# Substitutions in a minibinder against the quinol monooxygenase YgiN

The target was the quinol monooxygenase YgiN from Actinomycetes.

Target sequence: MSTADAPFGAILQMTALPGKRDEVLQILTHYARTLEGEPGTTLFAVSLDPNDENLVWIWEEFVNGAAVQAHFQHDFFRALQLELAELLAEPASVRPLAPVVRRVQEVVAESGD

Starting binder sequence: MSEKEKLLKLLDEYAEAASKAKSAEEIYDSAQKILNKFDGDAAEFMLAAELAFALLVVHDKAGKGKLDADKEVEKRRKILDEMEN

Structure prediction before any mutation:
Amino acid sequence: MSTADAPFGAILQMTALPGKRDEVLQILTHYARTLEGEPGTTLFAVSLDPNDENLVWIWEEFVNGAAVQAHFQHDFFRALQLELAELLAEPASVRPLAPVVRRVQEVVAESGD
Amino acid sequence: MSEKEKLLKLLDEYAEAASKAKSAEEIYDSAQKILNKFDGDAAEFMLAAELAFALLVVHDKAGKGKLDADKEVEKRRKILDEMEN
């Protein structure tokens, strides 16, 4: 069932200290740009919880298990975790997922450029 | 060794390393070395990594008097003990 070649996903919940959610969001937004150097990380989506002013939701996916390991070994990830530790009220909650289907629909200009 | 047993052992290793560390950087770097030796599938690896980064946050809050680090380690031990029940 489980294989090292299968796509992998996770949902995270991060609870910021009171008044710190915007700073957590800024750090995560900056971090998201560094993922251009990490092509095996195929999704990184950050959402604010509309009913909890301290809560941030993160959805991420990876092309396979090797991509997961590379993600955790990256210097940008180290920097992210060290910054977050001071801003979070408690450790993040992480729920591993097995991706099956993802559909993203965009209205794009005509192909054929 | 079962998934639960591997993660419980890893938690103890993380907690011991964190107790010896003198900075957040040392906590992270020692936990990363331990994580690099972890043998498991992607889901097991993600949970192993989550434990390491949880302790980074725990030690920051404990150093500020907001948490008891030993209690937070024990809380996680109890959660892991319940995984296969």
């Amino acid at each position: 069932m489980s294989t090292a070649d299968a796509p992998f996903g996770a949902i995270l919940q991060m609870t910021a200290l009171p008044g710190k959610r915007d700073e957590v969001l800024q750090i995560l937004t900056h971090y998201a740009r560094t993922l251009e150097g990490e092509p095996g990380t195929t999704l990184f989506a950050v959402s604010l919880d509309p009913n909890d002013e301290n809560l941030v939701w993160i959805w991420e996916e990876f092309v396979n298990g090797a991509a997961v390991q590379a993600h955790f070994q990256h210097d940008f990830f180290r920097a992210l975790q060290l910054e977050l530790a001071e801003l979070l009220a408690e450790p993040a909650s992480v729920r591993p997922l097995a991706p099956v289907v993802r559909r993203v629909q965009e209205v794009v200009a005509e192909s054929g450029d | 060794m079962s998934e639960k047993e591997k993660l419980l052992k890893l938690l103890d290793e993380y907690a011991e390393a964190a107790s010896k560390a003198k900075s957040a950087e040392e906590i992270y770097d020692s936990a990363q070395k331990i994580l690099n030796k972890f043998d498991g599938d992607a889901a097991e690896f993600m949970l192993a990594a989550e434990l390491a980064f949880a302790l980074l946050v725990v030690h920051d809050k404990a150093g500020k008097g907001k948490l008891d680090a030993d209690k937070e380690v024990e809380k996680r031990r109890k959660i892991l003990d319940e995984m296969e029940n």

All structures and changes in binding described here came from computation, not measurement.

## Along the binder's third helix

The first trial put glutamine in place of the binder's Glu25, histidine in place of Phe45 and methionine in place of Lys61. Predicted affinity was far lower, and the starting design remained the baseline. Phe45 had rested against target Val68, Gln69 and Phe72, while Lys61 had hydrogen-bonded to the backbone of target Ala85, Glu86 and Leu88. The variant could not be placed reliably on the target, so the cause stayed uncertain.

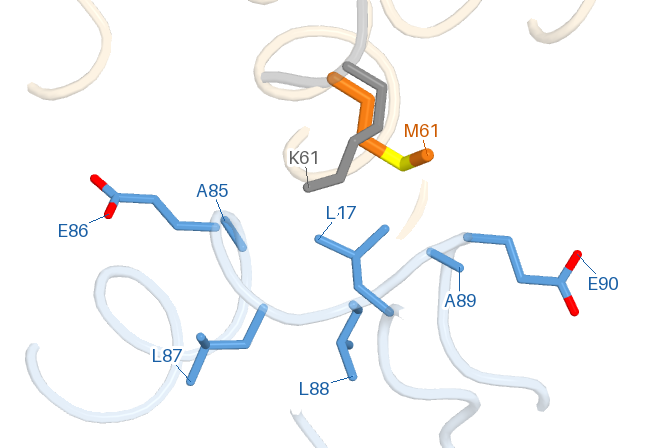
Methionine (orange) in place of Lys61 (gray), overlaid on the earlier pose near target Ala85, Glu86 and Leu88 (blue). These views use one predicted model apiece and draw its polar contacts as dashes; only those that persist from model to model count as bonds in the text.

Proline in place of binder Glu50, with alanine in place of Lys66, was predicted to be neutral. Proline kept the contact with target Val94, and only a faint touch on target Leu17 disappeared with the lysine. Proline usually strains a helix, so glutamate may have been contributing little here.

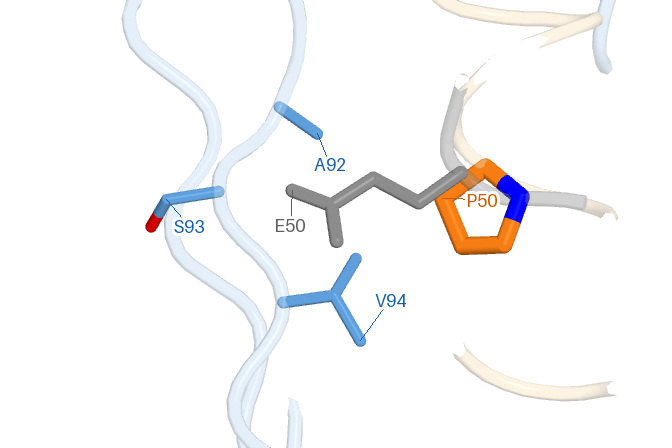
Proline in place of Glu50, beside target Ser93 and Val94.

Next came leucine in place of binder Phe45 and glycine in place of Asp60, a pair computed to be unfavorable. Leucine reached the same target residues as phenylalanine. Glycine gave up the packing on target Ala85 and most contact with Glu86, and binder Lys61 lost its bond to that alanine. Glycine's flexibility may have loosened this end of the helix.

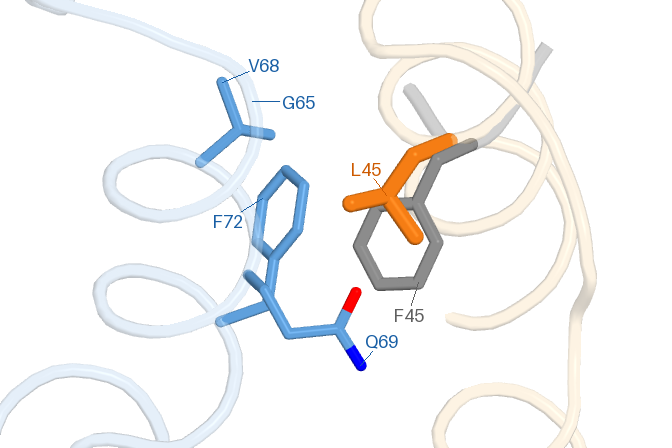
Leucine in place of Phe45, with target Val68, Gln69 and Phe72.

With asparagine in place of binder Phe45 and histidine in place of Arg76, the design was inferior by the score. Histidine settled against target Pro91, but asparagine left target Val68 and only grazed Gln69 and Phe72. A short, polar side chain probably covered this largely hydrophobic patch poorly.

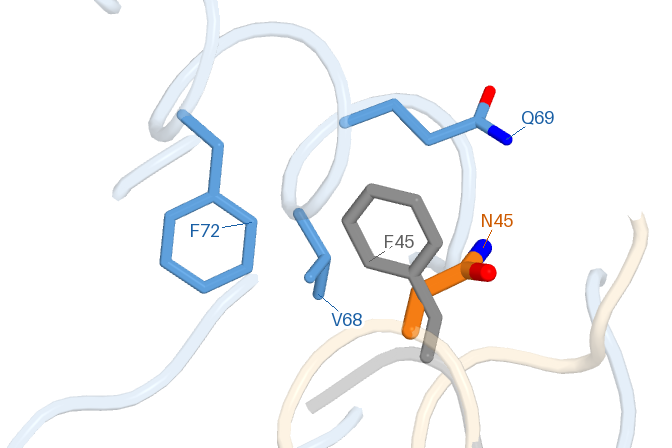
Asparagine in place of Phe45, near target Val68, Gln69 and Phe72.

Leucine in place of binder Ala42, together with tyrosine in place of Phe53, lowered predicted affinity. Leucine added target Ala4 and Gly65 to the existing Phe8 contact, while tyrosine kept target Phe72 and Phe77 but lost Gln81. Binder Ala43 and Met46 also came away from target Phe8 and Val94, respectively, suggesting that added bulk had displaced the helix.

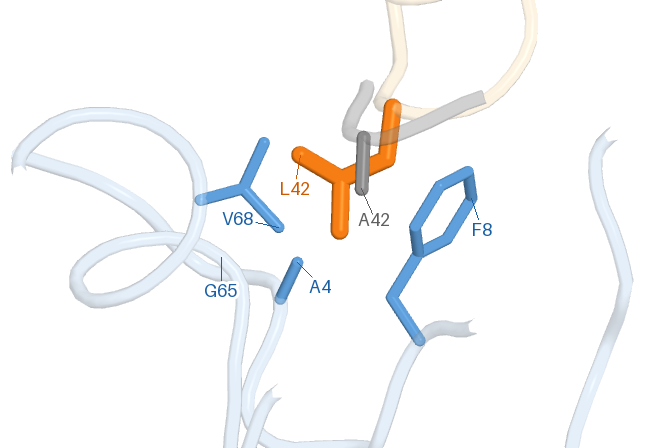
Leucine in place of Ala42, among target Ala4, Phe8 and Gly65.

## The target's Arg78 and the stretch from Ala85 to Pro91

A trial of asparagine in place of binder Asp29 and leucine in place of Val57 was predicted to be strongly deleterious. The salt bridge from position 29 to target Arg78 became a neutral hydrogen bond. Leucine kept target Leu88, Glu90 and Pro91 but lost Ala85, and binder Lys61 let go of the backbone at target Ala85 and Glu86. Either the missing charge or crowding at position 57 could have been responsible.

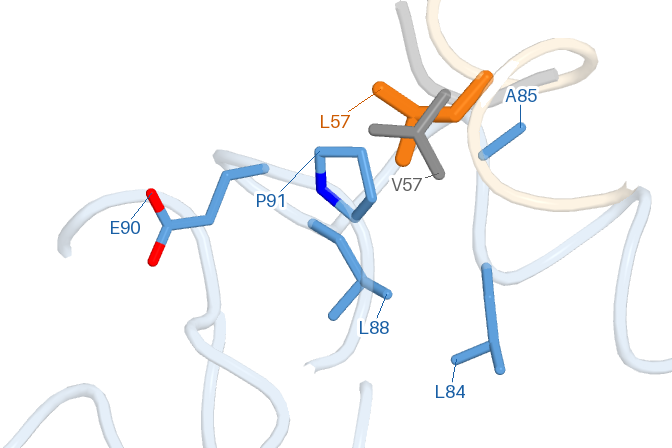
Leucine in place of Val57, with target Ala85, Leu88, Glu90 and Pro91.

Predicted affinity was essentially unchanged with aspartate in place of binder Glu25 and methionine in place of Phe53. Aspartate formed a salt bridge with target Arg78, which glutamate had only brushed. Methionine held target Phe77 and Gln81 but not Phe72, and binder Val58 left target Pro91. The gain and the losses may have cancelled.

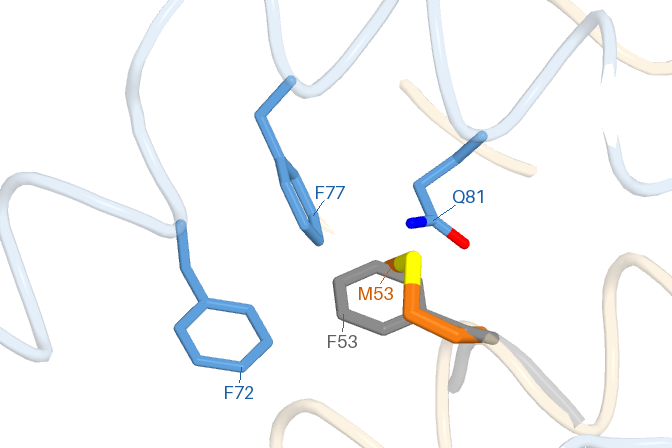
Methionine in place of Phe53, near target Phe72, Phe77 and Gln81.

Isoleucine in place of binder Ala54, with leucine in place of Lys61, was likewise predicted to be neutral. Isoleucine stayed on target Pro91, whereas leucine could not make lysine's backbone hydrogen bonds. Binder Phe53 shifted from target Phe72 and Phe77 toward Ala85, Leu88 and Ala92. The lysine's bonds thus seemed dispensable here, perhaps because packing compensated.

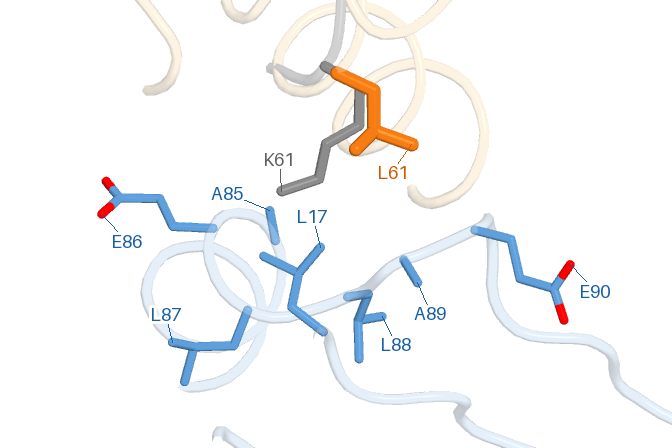
Leucine in place of Lys61, alongside target Leu88, Ala89 and Glu90.

Glutamate in place of binder Asp29 and serine in place of Asp60 were together computed to be unfavorable. The salt bridge to target Arg78 survived. Serine removed a like charge beside target Glu86 and hydrogen-bonded to it and to the Ala85 backbone, while binder Lys64 gained a salt bridge with that glutamate. These apparently helpful contacts did not explain the result.

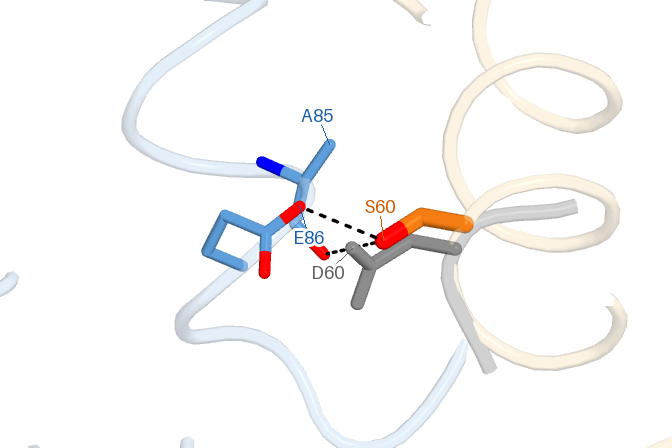
Serine in place of Asp60, next to target Ala85 and Glu86.

## The target's strands and the helices beside them

The next trial combined isoleucine in place of binder Met46, tyrosine in place of Glu50 and isoleucine in place of Val58. It was superior by the score and became the baseline. Glutamate had packed only against target Val94; tyrosine also reached Leu12, Phe72 and Phe77 and hydrogen-bonded to target Glu60. Binder Ile46 traded target Val94 for Ala10 and Val68, and Ile58 stayed on target Pro91. An aromatic ring plausibly suited this hydrophobic hollow better than a carboxylate, although no substitution was tested alone.

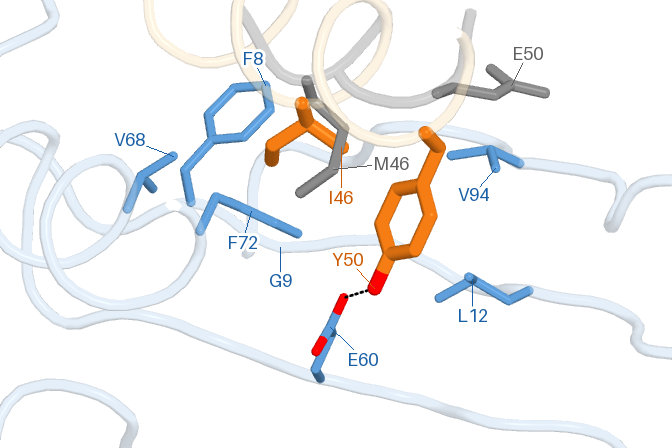
Isoleucine in place of Met46 and tyrosine in place of Glu50, with target Phe8, Leu12, Glu60, Phe72 and Val94.

On that baseline, serine in place of binder Asp41 and valine in place of Phe53 gave lower predicted affinity. The aspartate had scarcely met target Thr3. Valine kept target Gln81 and gained Phe77, but lost Leu84, Ala85 and Leu88, and binder Lys61 lost its bond to target Glu86. Valine may have been too small for the site.

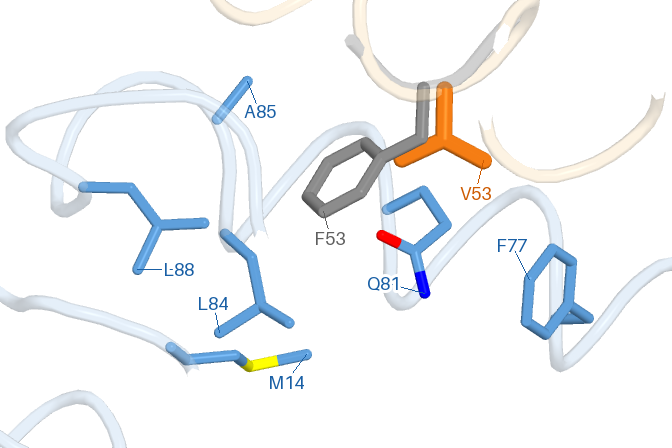
Valine in place of Phe53, among target Phe77, Gln81, Leu84 and Leu88.

Leucine in place of binder Gly40, plus methionine in place of Phe45, was predicted to be beneficial, and both were carried forward. Leucine, in a loop, lightly touched target Gln69. Methionine retained target Val68, Gln69 and Phe72 but not Gln73, while binder Ala42 gained target Val68. A flexible hydrophobic chain may have seated the helix better, though lost packing on target Phe8 made the contacts an incomplete explanation.

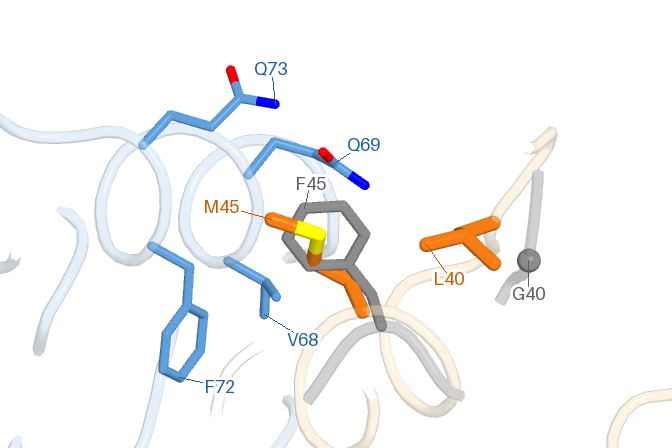
Methionine in place of Phe45 and leucine in place of Gly40, near target Val68, Gln69, Phe72 and Gln73.

## Around the target's Leu88 and Pro91

Methionine in place of binder Phe53, now paired with glutamate in place of Val57, was computed to be highly unfavorable. Methionine touched only target Phe77 and Gln81, and glutamate kept just Pro91 of valine's partners. Binder Lys61 again lost its bond to target Glu86. Since methionine had been tolerated on an earlier baseline, the likelier cause was a negative charge in a nonpolar site near target Glu90.

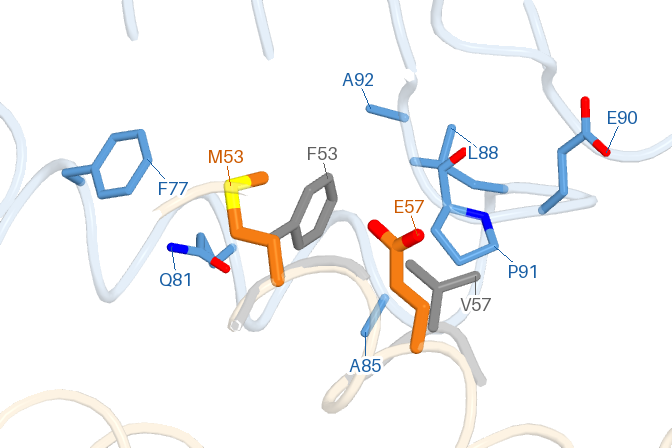
Glutamate in place of Val57 and methionine in place of Phe53, with target Phe77, Gln81, Leu88 and Pro91.

Predicted affinity fell steeply with tryptophan in place of binder Ile58 and asparagine in place of Lys64. Tryptophan still lay on target Pro91, but binder Arg76 no longer did, and asparagine dropped a marginal contact with target Glu86. The large ring may have crowded the proline's surroundings, yet these modest changes hardly accounted for the size of the fall.

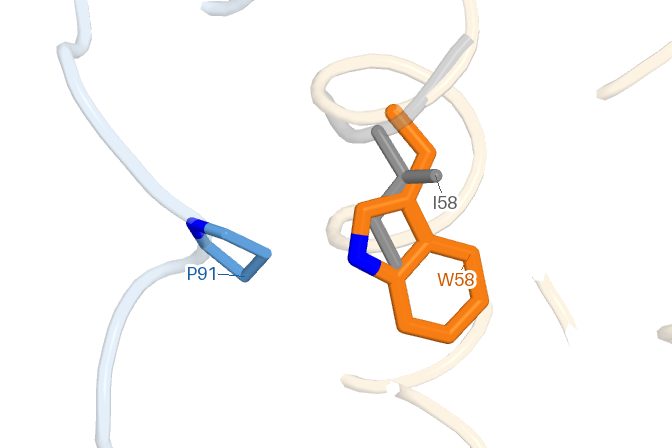
Tryptophan in place of Ile58, against target Pro91.

The design with glutamate in place of binder Tyr50 and phenylalanine in place of Val57 was far inferior by the score. Glutamate reached only target Ser93 and Val94, abandoning the hollow and the bond to target Glu60. Phenylalanine exchanged target Ala85 for Ala89, and binder Asp60 and Lys61 came away from target Glu86. That separation accompanied every replacement of Val57, suggesting that longer side chains pushed this end of the helix away.

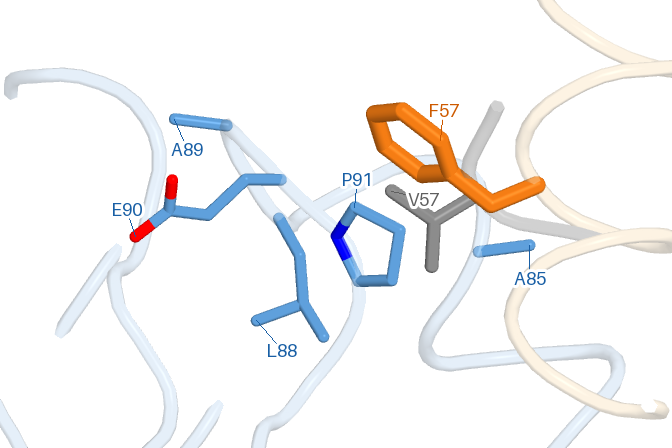
Phenylalanine in place of Val57, by target Ala85, Leu88, Ala89 and Pro91.

## Around the target's Phe8 and Phe77

Threonine in place of binder Leu40 and tyrosine in place of Ile46 were predicted to be deleterious. Threonine merely skimmed target Ser2. The new tyrosine spread across target Phe8, Ala10, Phe62, Phe72 and Val94 and hydrogen-bonded to target Glu60, while binder Tyr50 lost that bond. Both it and binder Met45 left target Val68 uncovered. The neighboring tyrosines may have competed for space.

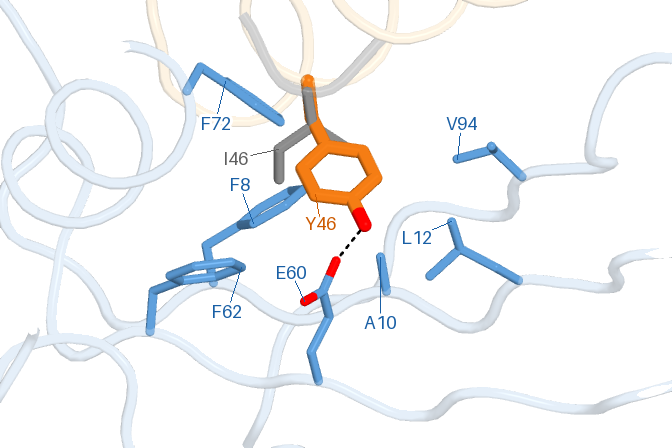
Tyrosine in place of Ile46, with target Phe8, Glu60, Phe62 and Phe72.

Lysine in place of binder Ala43, with isoleucine in place of Phe53, raised predicted affinity and gave a new baseline. Alanine had hardly reached target Phe8, whereas lysine lay against Phe8 and Pro96, presumably through its hydrocarbon stem. Isoleucine kept target Gln81 and gained Phe77, giving up Leu84, Ala85, Leu88 and Ala92. Binder Ile46 regained target Phe8 and Ala10, although Tyr50 lost its hydrogen bond. Valine and methionine at position 53 had touched the same residues without a gain, so the lysine may have mattered as much as isoleucine's shape.

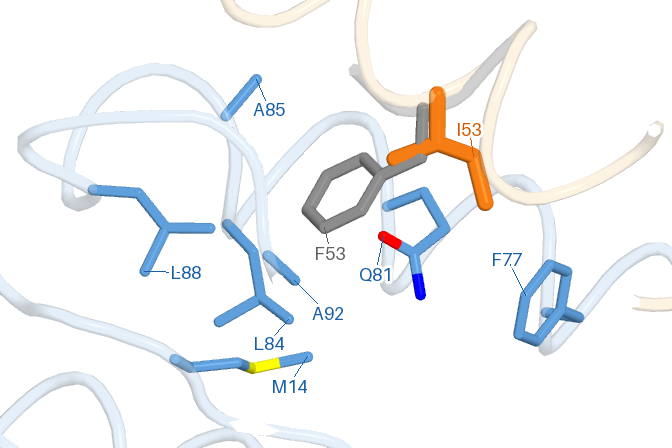
Isoleucine in place of Phe53, among target Phe77, Gln81, Ala85 and Leu88.

## What the predictions favored

That design was the best overall, far superior to the start by the score and with a confidently modelled interface. It carried Leu40, Lys43, Met45, Ile46, Tyr50, Ile53 and Ile58.

Final binder sequence: MSEKEKLLKLLDEYAEAASKAKSAEEIYDSAQKILNKFDLDAKEMILAAYLAIALLVIHDKAGKGKLDADKEVEKRRKILDEMEN

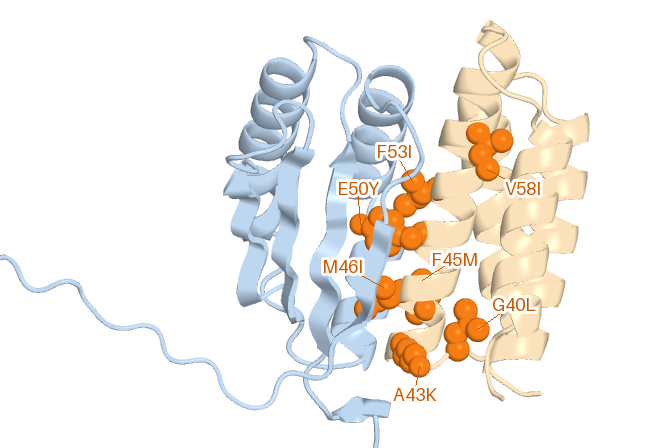
The final complex, with the target pale blue, the binder pale orange and the substituted side chains as orange spheres.

The predictions favored a largely hydrophobic face on the binder's third helix, although substitutions always came in groups and individual preferences remained inferences. Binder Met45 and Ile46 offered medium-sized nonpolar chains to target Val68 and Phe72, Lys43 reached target Phe8 and Pro96, and Tyr50 filled the hollow lined by target Leu12, Phe72, Phe77 and Val94. Further along, the favored choices were isoleucine at binder position 53 against target Phe77 and Gln81, compact valine at 57 against target Ala85 and Leu88, and isoleucine at 58 on target Pro91. At the edges, binder Asp29 paired with target Arg78 and Lys61 bonded to the target backbone, though leucine at 61 was once tolerated.

The predictions argued against longer or charged residues at binder position 57, polar residues at 45, tryptophan at 58, tyrosine at 46 beside Tyr50, and glycine or serine at 60. Extra hydrogen bonds and salt bridges did not reliably raise predicted affinity; well-fitted nonpolar packing appeared to count for more.